Biochemist: The target is a glutathione transferase from a plant in the Pentapetalae: MASLYKHEDLPPPLDSTASPPPLFDGTTRLYIAYSCPFAQRVWIIRNYKGLQDKIKLVPINLQNRPAWYKEKVYAGNKVPSLEHNGKVIGESIDLIKYVDSNFEGPSLFPDDPAKRKFGEDLISYLDKFVGGVYTSFQSDPVKEANAQFDYLENALNKFDDGPFFLGQLSLVDIAYIPFVERFQIFLSEAFKYDITAGRPKLALWIEELNKIDAYKVTKTNPKELVEFYKKRFLNDQH

The binder starts as this nanobody: QVQLVESGGGLVQPGRSLRLSCAASGYVIIVKAMAWYRQAPGKQRELVASIDFDDSTDYADSVKGRFTISRDNGKNTVYLQMNSLKPEDTAVYYCNVLGSKYWGQGTQVTVSS

Modelled complex:
Amino acid sequence: MASLYKHEDLPPPLDSTASPPPLFDGTTRLYIAYSCPFAQRVWIIRNYKGLQDKIKLVPINLQNRPAWYKEKVYAGNKVPSLEHNGKVIGESIDLIKYVDSNFEGPSLFPDDPAKRKFGEDLISYLDKFVGGVYTSFQSDPVKEANAQFDYLENALNKFDDGPFFLGQLSLVDIAYIPFVERFQIFLSEAFKYDITAGRPKLALWIEELNKIDAYKVTKTNPKELVEFYKKRFLNDQH
Amino acid sequence: QVQLVESGGGLVQPGRSLRLSCAASGYVIIVKAMAWYRQAPGKQRELVASIDFDDSTDYADSVKGRFTISRDNGKNTVYLQMNSLKPEDTAVYYCNVLGSKYWGQGTQVTVSS
């Protein structure tokens, strides 16, 4: 299915010197950071549904955040958040479900009860997947991350109408790809670990997602990611 | 289900330091944004410091420059380093998964000569 993605020039991130947009003026705004994998989930679904004109993108500089963001938009002071209908909603998994059900565009969750149940199970596994791989960075990823990527490989074999977890592209793929993208980059660079070796379904899944413009334009900078992960996970004595 | 356990509180003299620890169950520290709150007698619970997934931090004005939040992903632990302690820092300090209902039971910090 062809993406509804519309080309746009990405705005520069707002820092502590920037004035707020006209908050709560009826405009729907998605607050992100371009490097944030959680925000990327919502950014992808916005793009995939062709909502670039309906949901304004507001990137935040996380290292120098505007005071008005915490004070007037989202007290949690984190991204993503969605300003819609006079309210601000946070939490990326809640937000991708919210956008899927409250905005036009192709549905990203199937009607089939078995696929819905499996999708819910995969969403529930996210923290264990992400945490398990993160934890492996401080020990032996070659030994300790295998189970997590084997889990994804097996999950991609659940239905025979792939290449996506639930057959067609869904919220599950969107929830996972920001982290799999980063893990592929970092594990290859820092540990010479190819997450797709011996995992043909995972390899196909990554390849097919990289054909989707709505996702491609959101991808992280590999060099910046590697430096960030080294600092966060390999320099724990500060 | 999330369990948070604080430790490291105690009685200290003004100007001294303490380091609080918050141990968490599961993958909470490494995946979620975390916060330290405090509650002094007769006052509302207030946010002291927070740390996001990218290790970006935020602090209450009353503690800026004196307190540092950090995390150790290998130990699934969040820390609050409290330097130059003042009597007004006396409170029960709580660990929290930021924006959630998950709280520790608290650890008492008392700053008194």

Where do they meet?

Structural biologist: The structures and binding effects we discuss are all computed, with none measured. Numbering runs sequentially along each chain, without an antibody scheme.

The binder's CDR1 lies against the target helix carrying D127 and Y134. In CDR2, binder F53 sits among target C36, P37, F38 and L62, while nearby aspartates pair with target R65, K70 and R232. From CDR3, binder L98 reaches the target loop at G76.

Biochemist: Call the best design at any point the template. Is the S56->Q mutant a stronger binder than our starting template?

Structural biologist: No, it is predicted to be equivalent, so serine stays. In CDR2, S56 hydrogen-bonds to target R65, whereas the longer glutamine only grazes target L62, Q63 and R65. Binder V31 also gains contact with target Y134. Either the hydrogen bond contributes little or the new contact makes up for it.

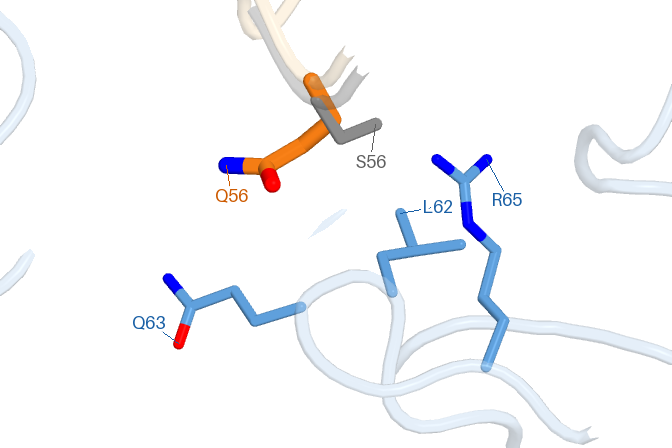
Binder S56->Q, with the old side chain in gray, the new one in orange, and target L62, Q63 and R65 in blue. Dashes in these pictures mark polar contacts in a single prediction; some don't hold up in repeat predictions, and the text doesn't count them.

Biochemist: True or false: relative to the template, L98->M would favor binding.

Structural biologist: False; predicted binding is about the same, and the template stands. Methionine keeps leucine's contact with target G76 and adds packing and a backbone hydrogen bond at target K78. Over in CDR1, binder V28 meets target G131, but binder Y27 loses target K128, G131 and G132. The gains and losses may cancel.

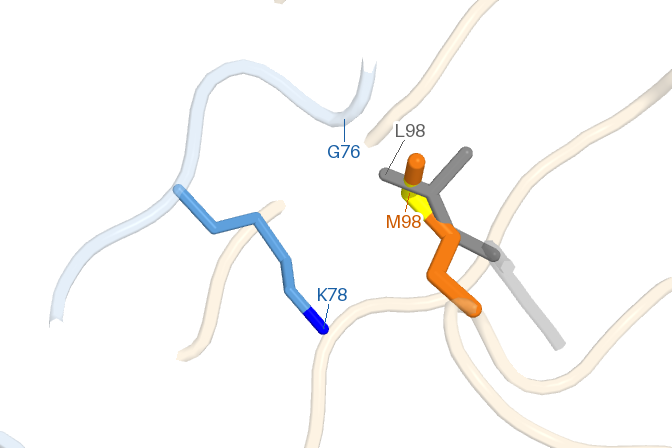
Binder L98->M beside target G76 and K78.

Biochemist: What would you expect from F53->W?

Structural biologist: Expect much stronger binding; this mutant becomes the template. Tryptophan retains phenylalanine's contacts with target C36, P37, F38 and L62, along with the backbone hydrogen bond to target R232, and also reaches target S35 and F228. The larger indole ring probably fills this mostly nonpolar pocket more completely, spanning from the target's loop residues to the helix bearing F228.

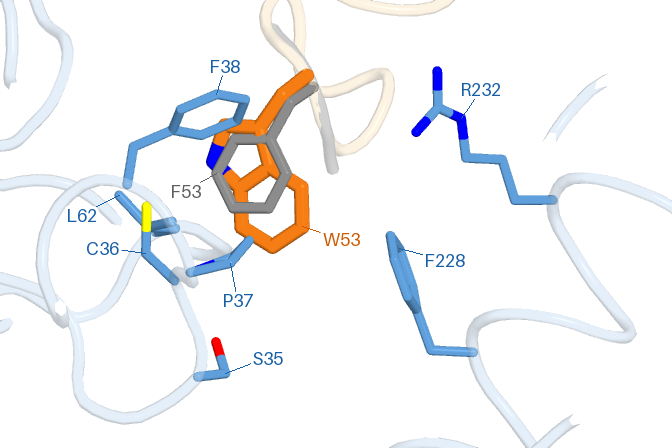
Binder F53->W among target S35, C36, P37, F38, L62, F228 and R232.

Biochemist: Does the A33->W mutant bind more strongly than this template?

Structural biologist: No, it is predicted to be far weaker, and alanine stays. This CDR1 alanine only brushes target K78. With tryptophan the binder cannot be placed reliably, so there are no new contacts to interpret. My inference is that the position lacks room for a large side chain.

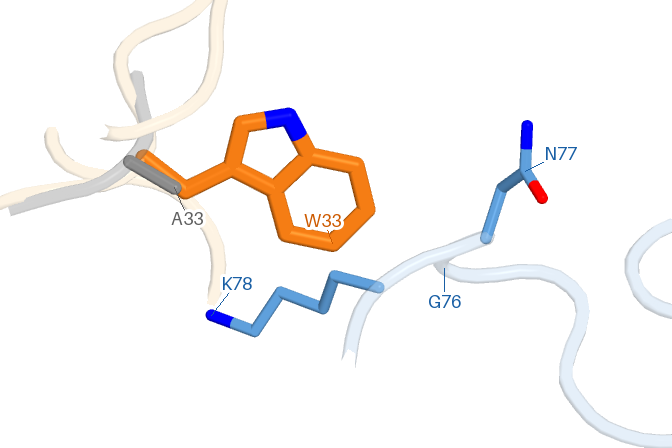
Binder A33->W near target G76, N77 and K78.

Biochemist: True or false: D58->Y would improve binding.

Structural biologist: False; it is predicted to disfavor binding heavily, so it is dropped. The CDR2 aspartate lies against target K70 and N77, forming a salt bridge with the first and a hydrogen bond with the second. Tyrosine keeps only the packing against K70. Binder Y59 also loses its backbone hydrogen bond to that lysine, and binder W53 loses target L62. A bulky ring may disturb the fit of this polar patch.

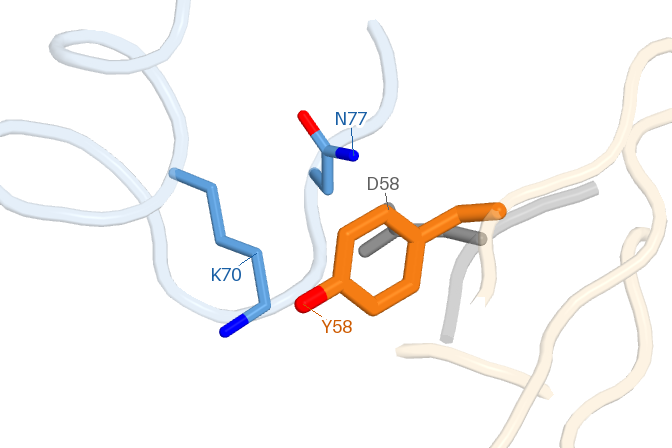
Binder D58->Y with target K70 and N77.

Biochemist: And if D58->K were applied to the template?

Structural biologist: Expect far weaker binding, so aspartate remains. Where the template engages target K70 and N77, this mutant yields no trustworthy arrangement of the complex. A long, positive side chain facing the target's lysine would plausibly be repelled.

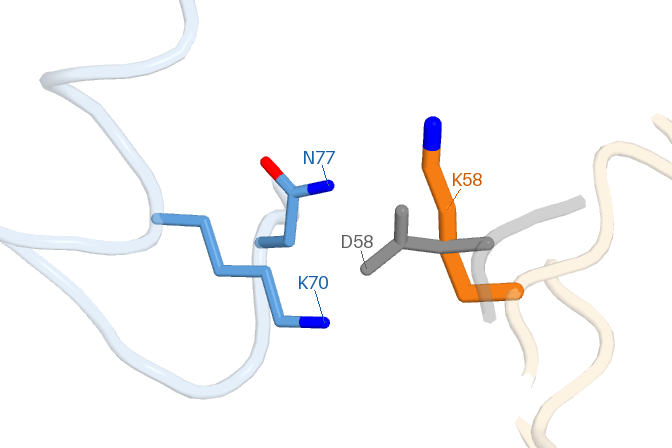
Binder D58->K with target K70 and N77.

Biochemist: Is the L98->N mutant a stronger binder than the template?

Structural biologist: No, the two are modelled as equivalent, and leucine is kept. In the current template, leucine rests against target K78 and makes a backbone hydrogen bond to it. Asparagine preserves that bond and trades the packing for a hydrogen bond to the backbone of target G76, apparently an even exchange.

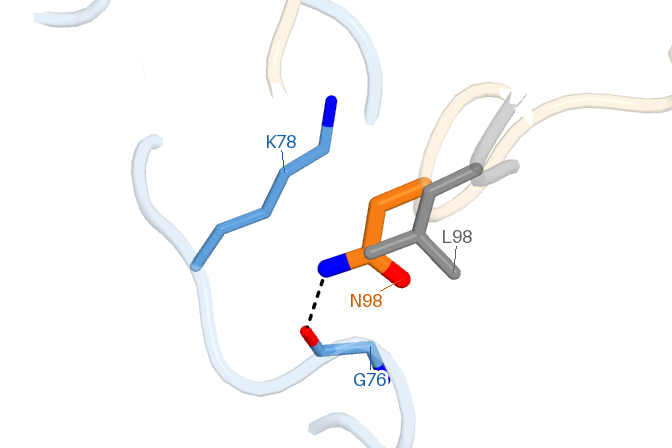
Binder L98->N beside target G76 and K78.

Biochemist: True or false: A33->R would favor binding to the target.

Structural biologist: False; computed binding is far weaker, and the template is unchanged. Alanine's light touch on target K78 gives way to a complex too uncertain to read. Repulsion from that lysine could contribute, but uncharged tryptophan fares badly too, so size is the simpler explanation.

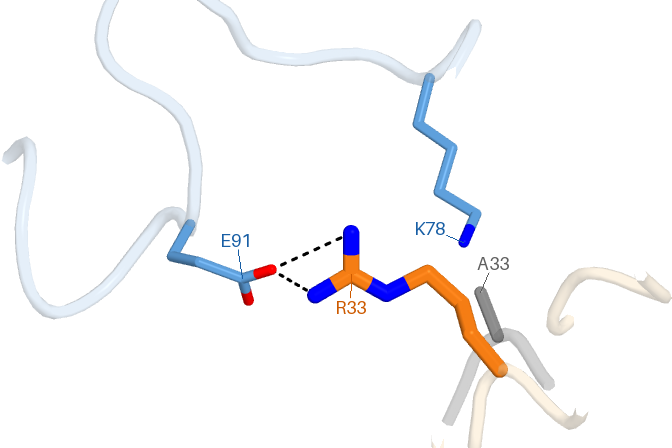
Binder A33->R near target K78 and E91.

Biochemist: What should I expect from D58->S?

Structural biologist: Expect roughly unchanged binding, so the template keeps aspartate. Serine gives up the packing and the salt bridge with target K70 but still hydrogen-bonds to target N77. The salt bridge therefore looks dispensable. Taken with tyrosine and lysine, this suggests that a compact side chain able to bond to N77 matters more than negative charge.

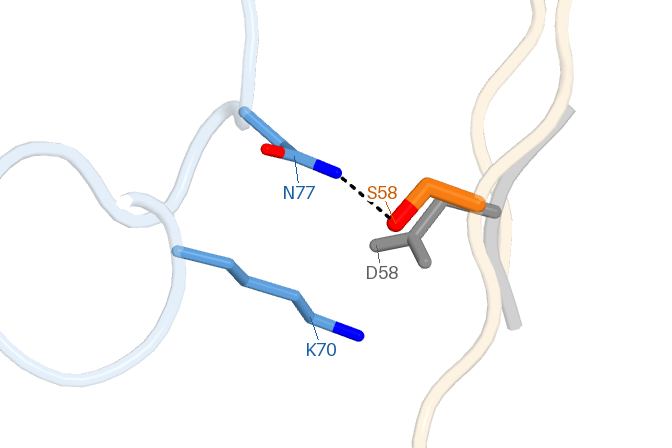
Binder D58->S with target K70 and N77.

Biochemist: Does Y27->F give a stronger binder?

Structural biologist: No, the prediction is weaker binding, so tyrosine stays. In CDR1 it lies across target K128, G131 and G132, where the glycines leave the helix surface open to a ring. Phenylalanine holds no consistent target contact, although binder I30 gains one with target R232. Since only the hydroxyl is removed, it probably helps keep the ring seated, though the template shows no hydrogen bond from it to the target.

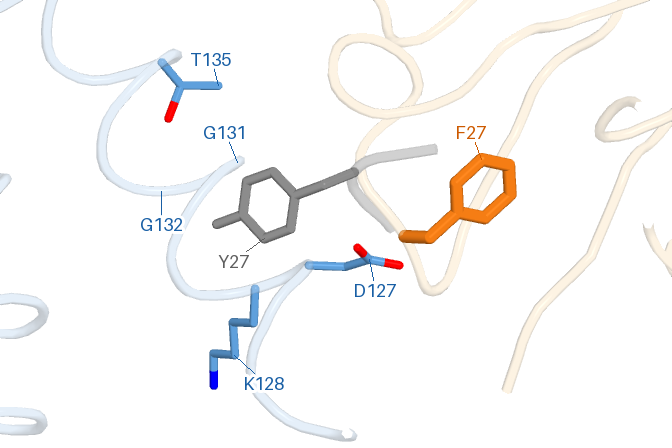
Binder Y27->F alongside target D127, K128, G131, G132 and T135.

Biochemist: True or false: relative to the template, D54->Y would favor binding.

Structural biologist: False; modelled binding falls sharply, and the substitution is discarded. In the template, this CDR2 aspartate forms a salt bridge with target R65 and touches target F228. Tyrosine loses the bridge, keeps F228, hydrogen-bonds to target S35 and the backbone of S35 and C36, and presses against target C36 and L62.

Meanwhile binder W53 loses those same residues, S35, C36 and L62, and picks up target Y134, while binder G74 gains a backbone hydrogen bond to target Q138. Tyrosine seems to compete with its neighbor for the pocket, so the new contacts may cost more than they bring.

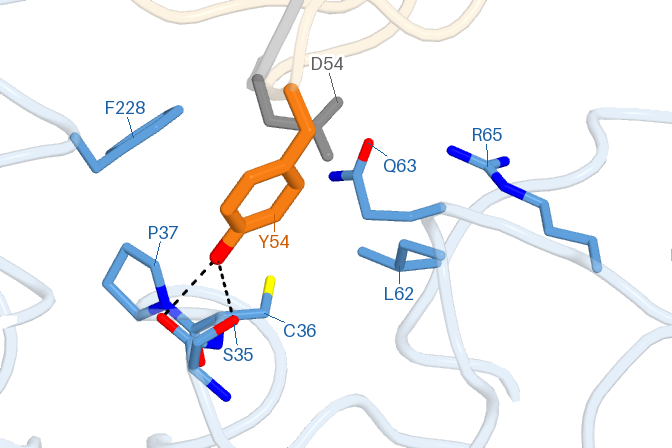
Binder D54->Y among target S35, C36, P37, L62, Q63, R65 and F228.

Biochemist: How would you expect A33->I to fare against the target?

Structural biologist: Expect much weaker binding, leaving alanine in place. The glancing contact with target K78 again gives way to a binder with no dependable placement. Aromatic, charged and branched aliphatic replacements all suffer, which points to a tight limit on space.

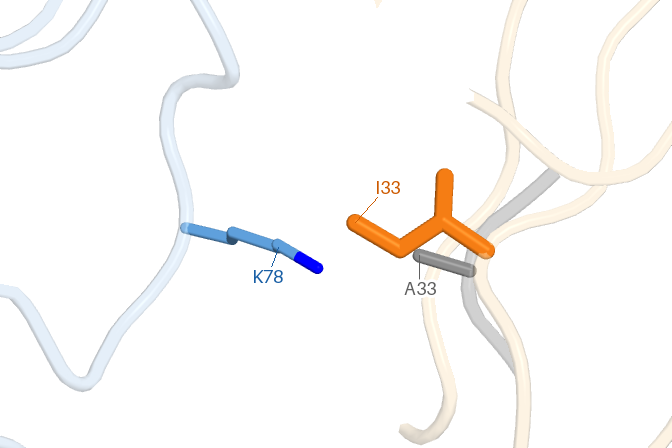
Binder A33->I near target K78.

Biochemist: Is the I30->A mutant a stronger binder than the template?

Structural biologist: Yes, it is predicted to be stronger, and it joins W53 in the new template. At this CDR1 position, alanine keeps isoleucine's contacts with target Y134 and F233 and its backbone hydrogen bond to target R232. Binder W53 loses target L62. These contacts don't explain the gain, though a methyl group may fit more easily against the two aromatic rings.

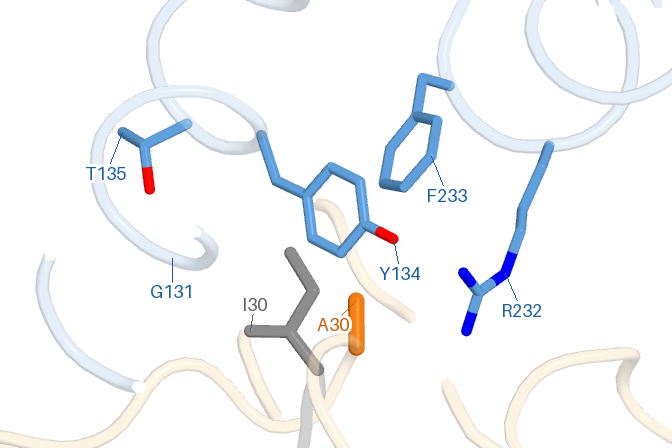
Binder I30->A among target G131, Y134, T135, R232 and F233.

Biochemist: True or false: L98->Y would strengthen binding.

Structural biologist: True, according to the prediction, and tyrosine is carried forward. Both side chains lean on target K78, and binder W53 regains target L62. A flat ring may cover the lysine's long side chain better than leucine, methionine or asparagine can, though the restored pocket contact could also contribute.

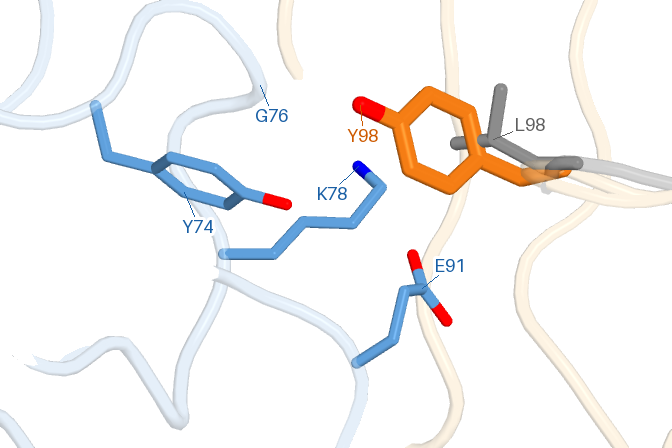
Binder L98->Y beside target Y74, G76, K78 and E91.

Biochemist: What would you expect if Y59->S were applied?

Structural biologist: Expect about the same binding, so the template holds. This CDR2 position bonds to target K70 through its backbone, which serine does too, probably explaining the tolerance. Binder K32 loses its packing and salt bridge with target D127 without an evident net cost.

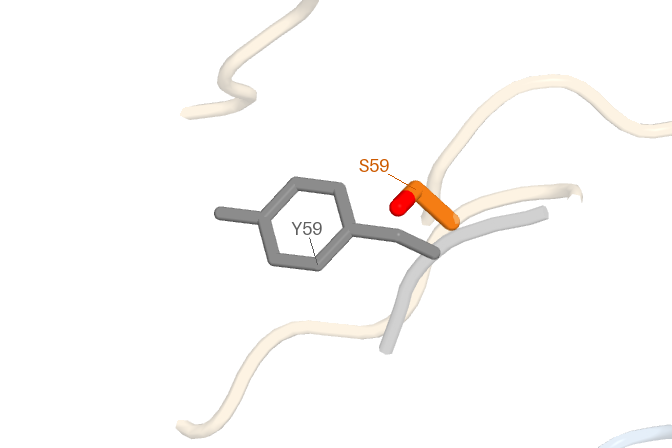
Binder Y59->S, with no target residue close enough to be drawn.

Biochemist: Which design comes out best overall?

Structural biologist: The one combining F53->W, I30->A and L98->Y. It is predicted to bind far better than the start, with a confidently modelled interface. Its sequence is: QVQLVESGGGLVQPGRSLRLSCAASGYVIAVKAMAWYRQAPGKQRELVASIDWDDSTDYADSVKGRFTISRDNGKNTVYLQMNSLKPEDTAVYYCNVYGSKYWGQGTQVTVSS

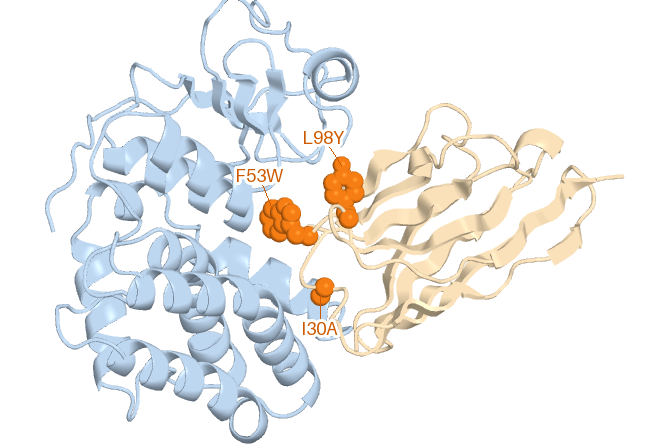
The whole final complex, with the target in pale blue, the binder in pale orange, and the substituted binder side chains A30, W53 and Y98 as orange spheres.

Biochemist: So what does this target want from a binder?

Structural biologist: Above all, the predictions favor tryptophan at binder position 53, in the pocket lined by target S35 through F38, L62 and F228. They also favor a small alanine at binder 30 against target Y134 and F233, and tyrosine at binder 98 against target K78. Binder 27 does better with tyrosine, which hydrogen-bonds to target D127 in the final design, and binder 58 suits a short polar side chain, aspartate or serine, that reaches target N77. Binder positions 56 and 59 each tolerate the one substitution tried.

On the binder, the predictions argue against bulky replacements for A33, tyrosine or lysine at 58, removing the hydroxyl of Y27, and exchanging D54 for a ring that may crowd W53.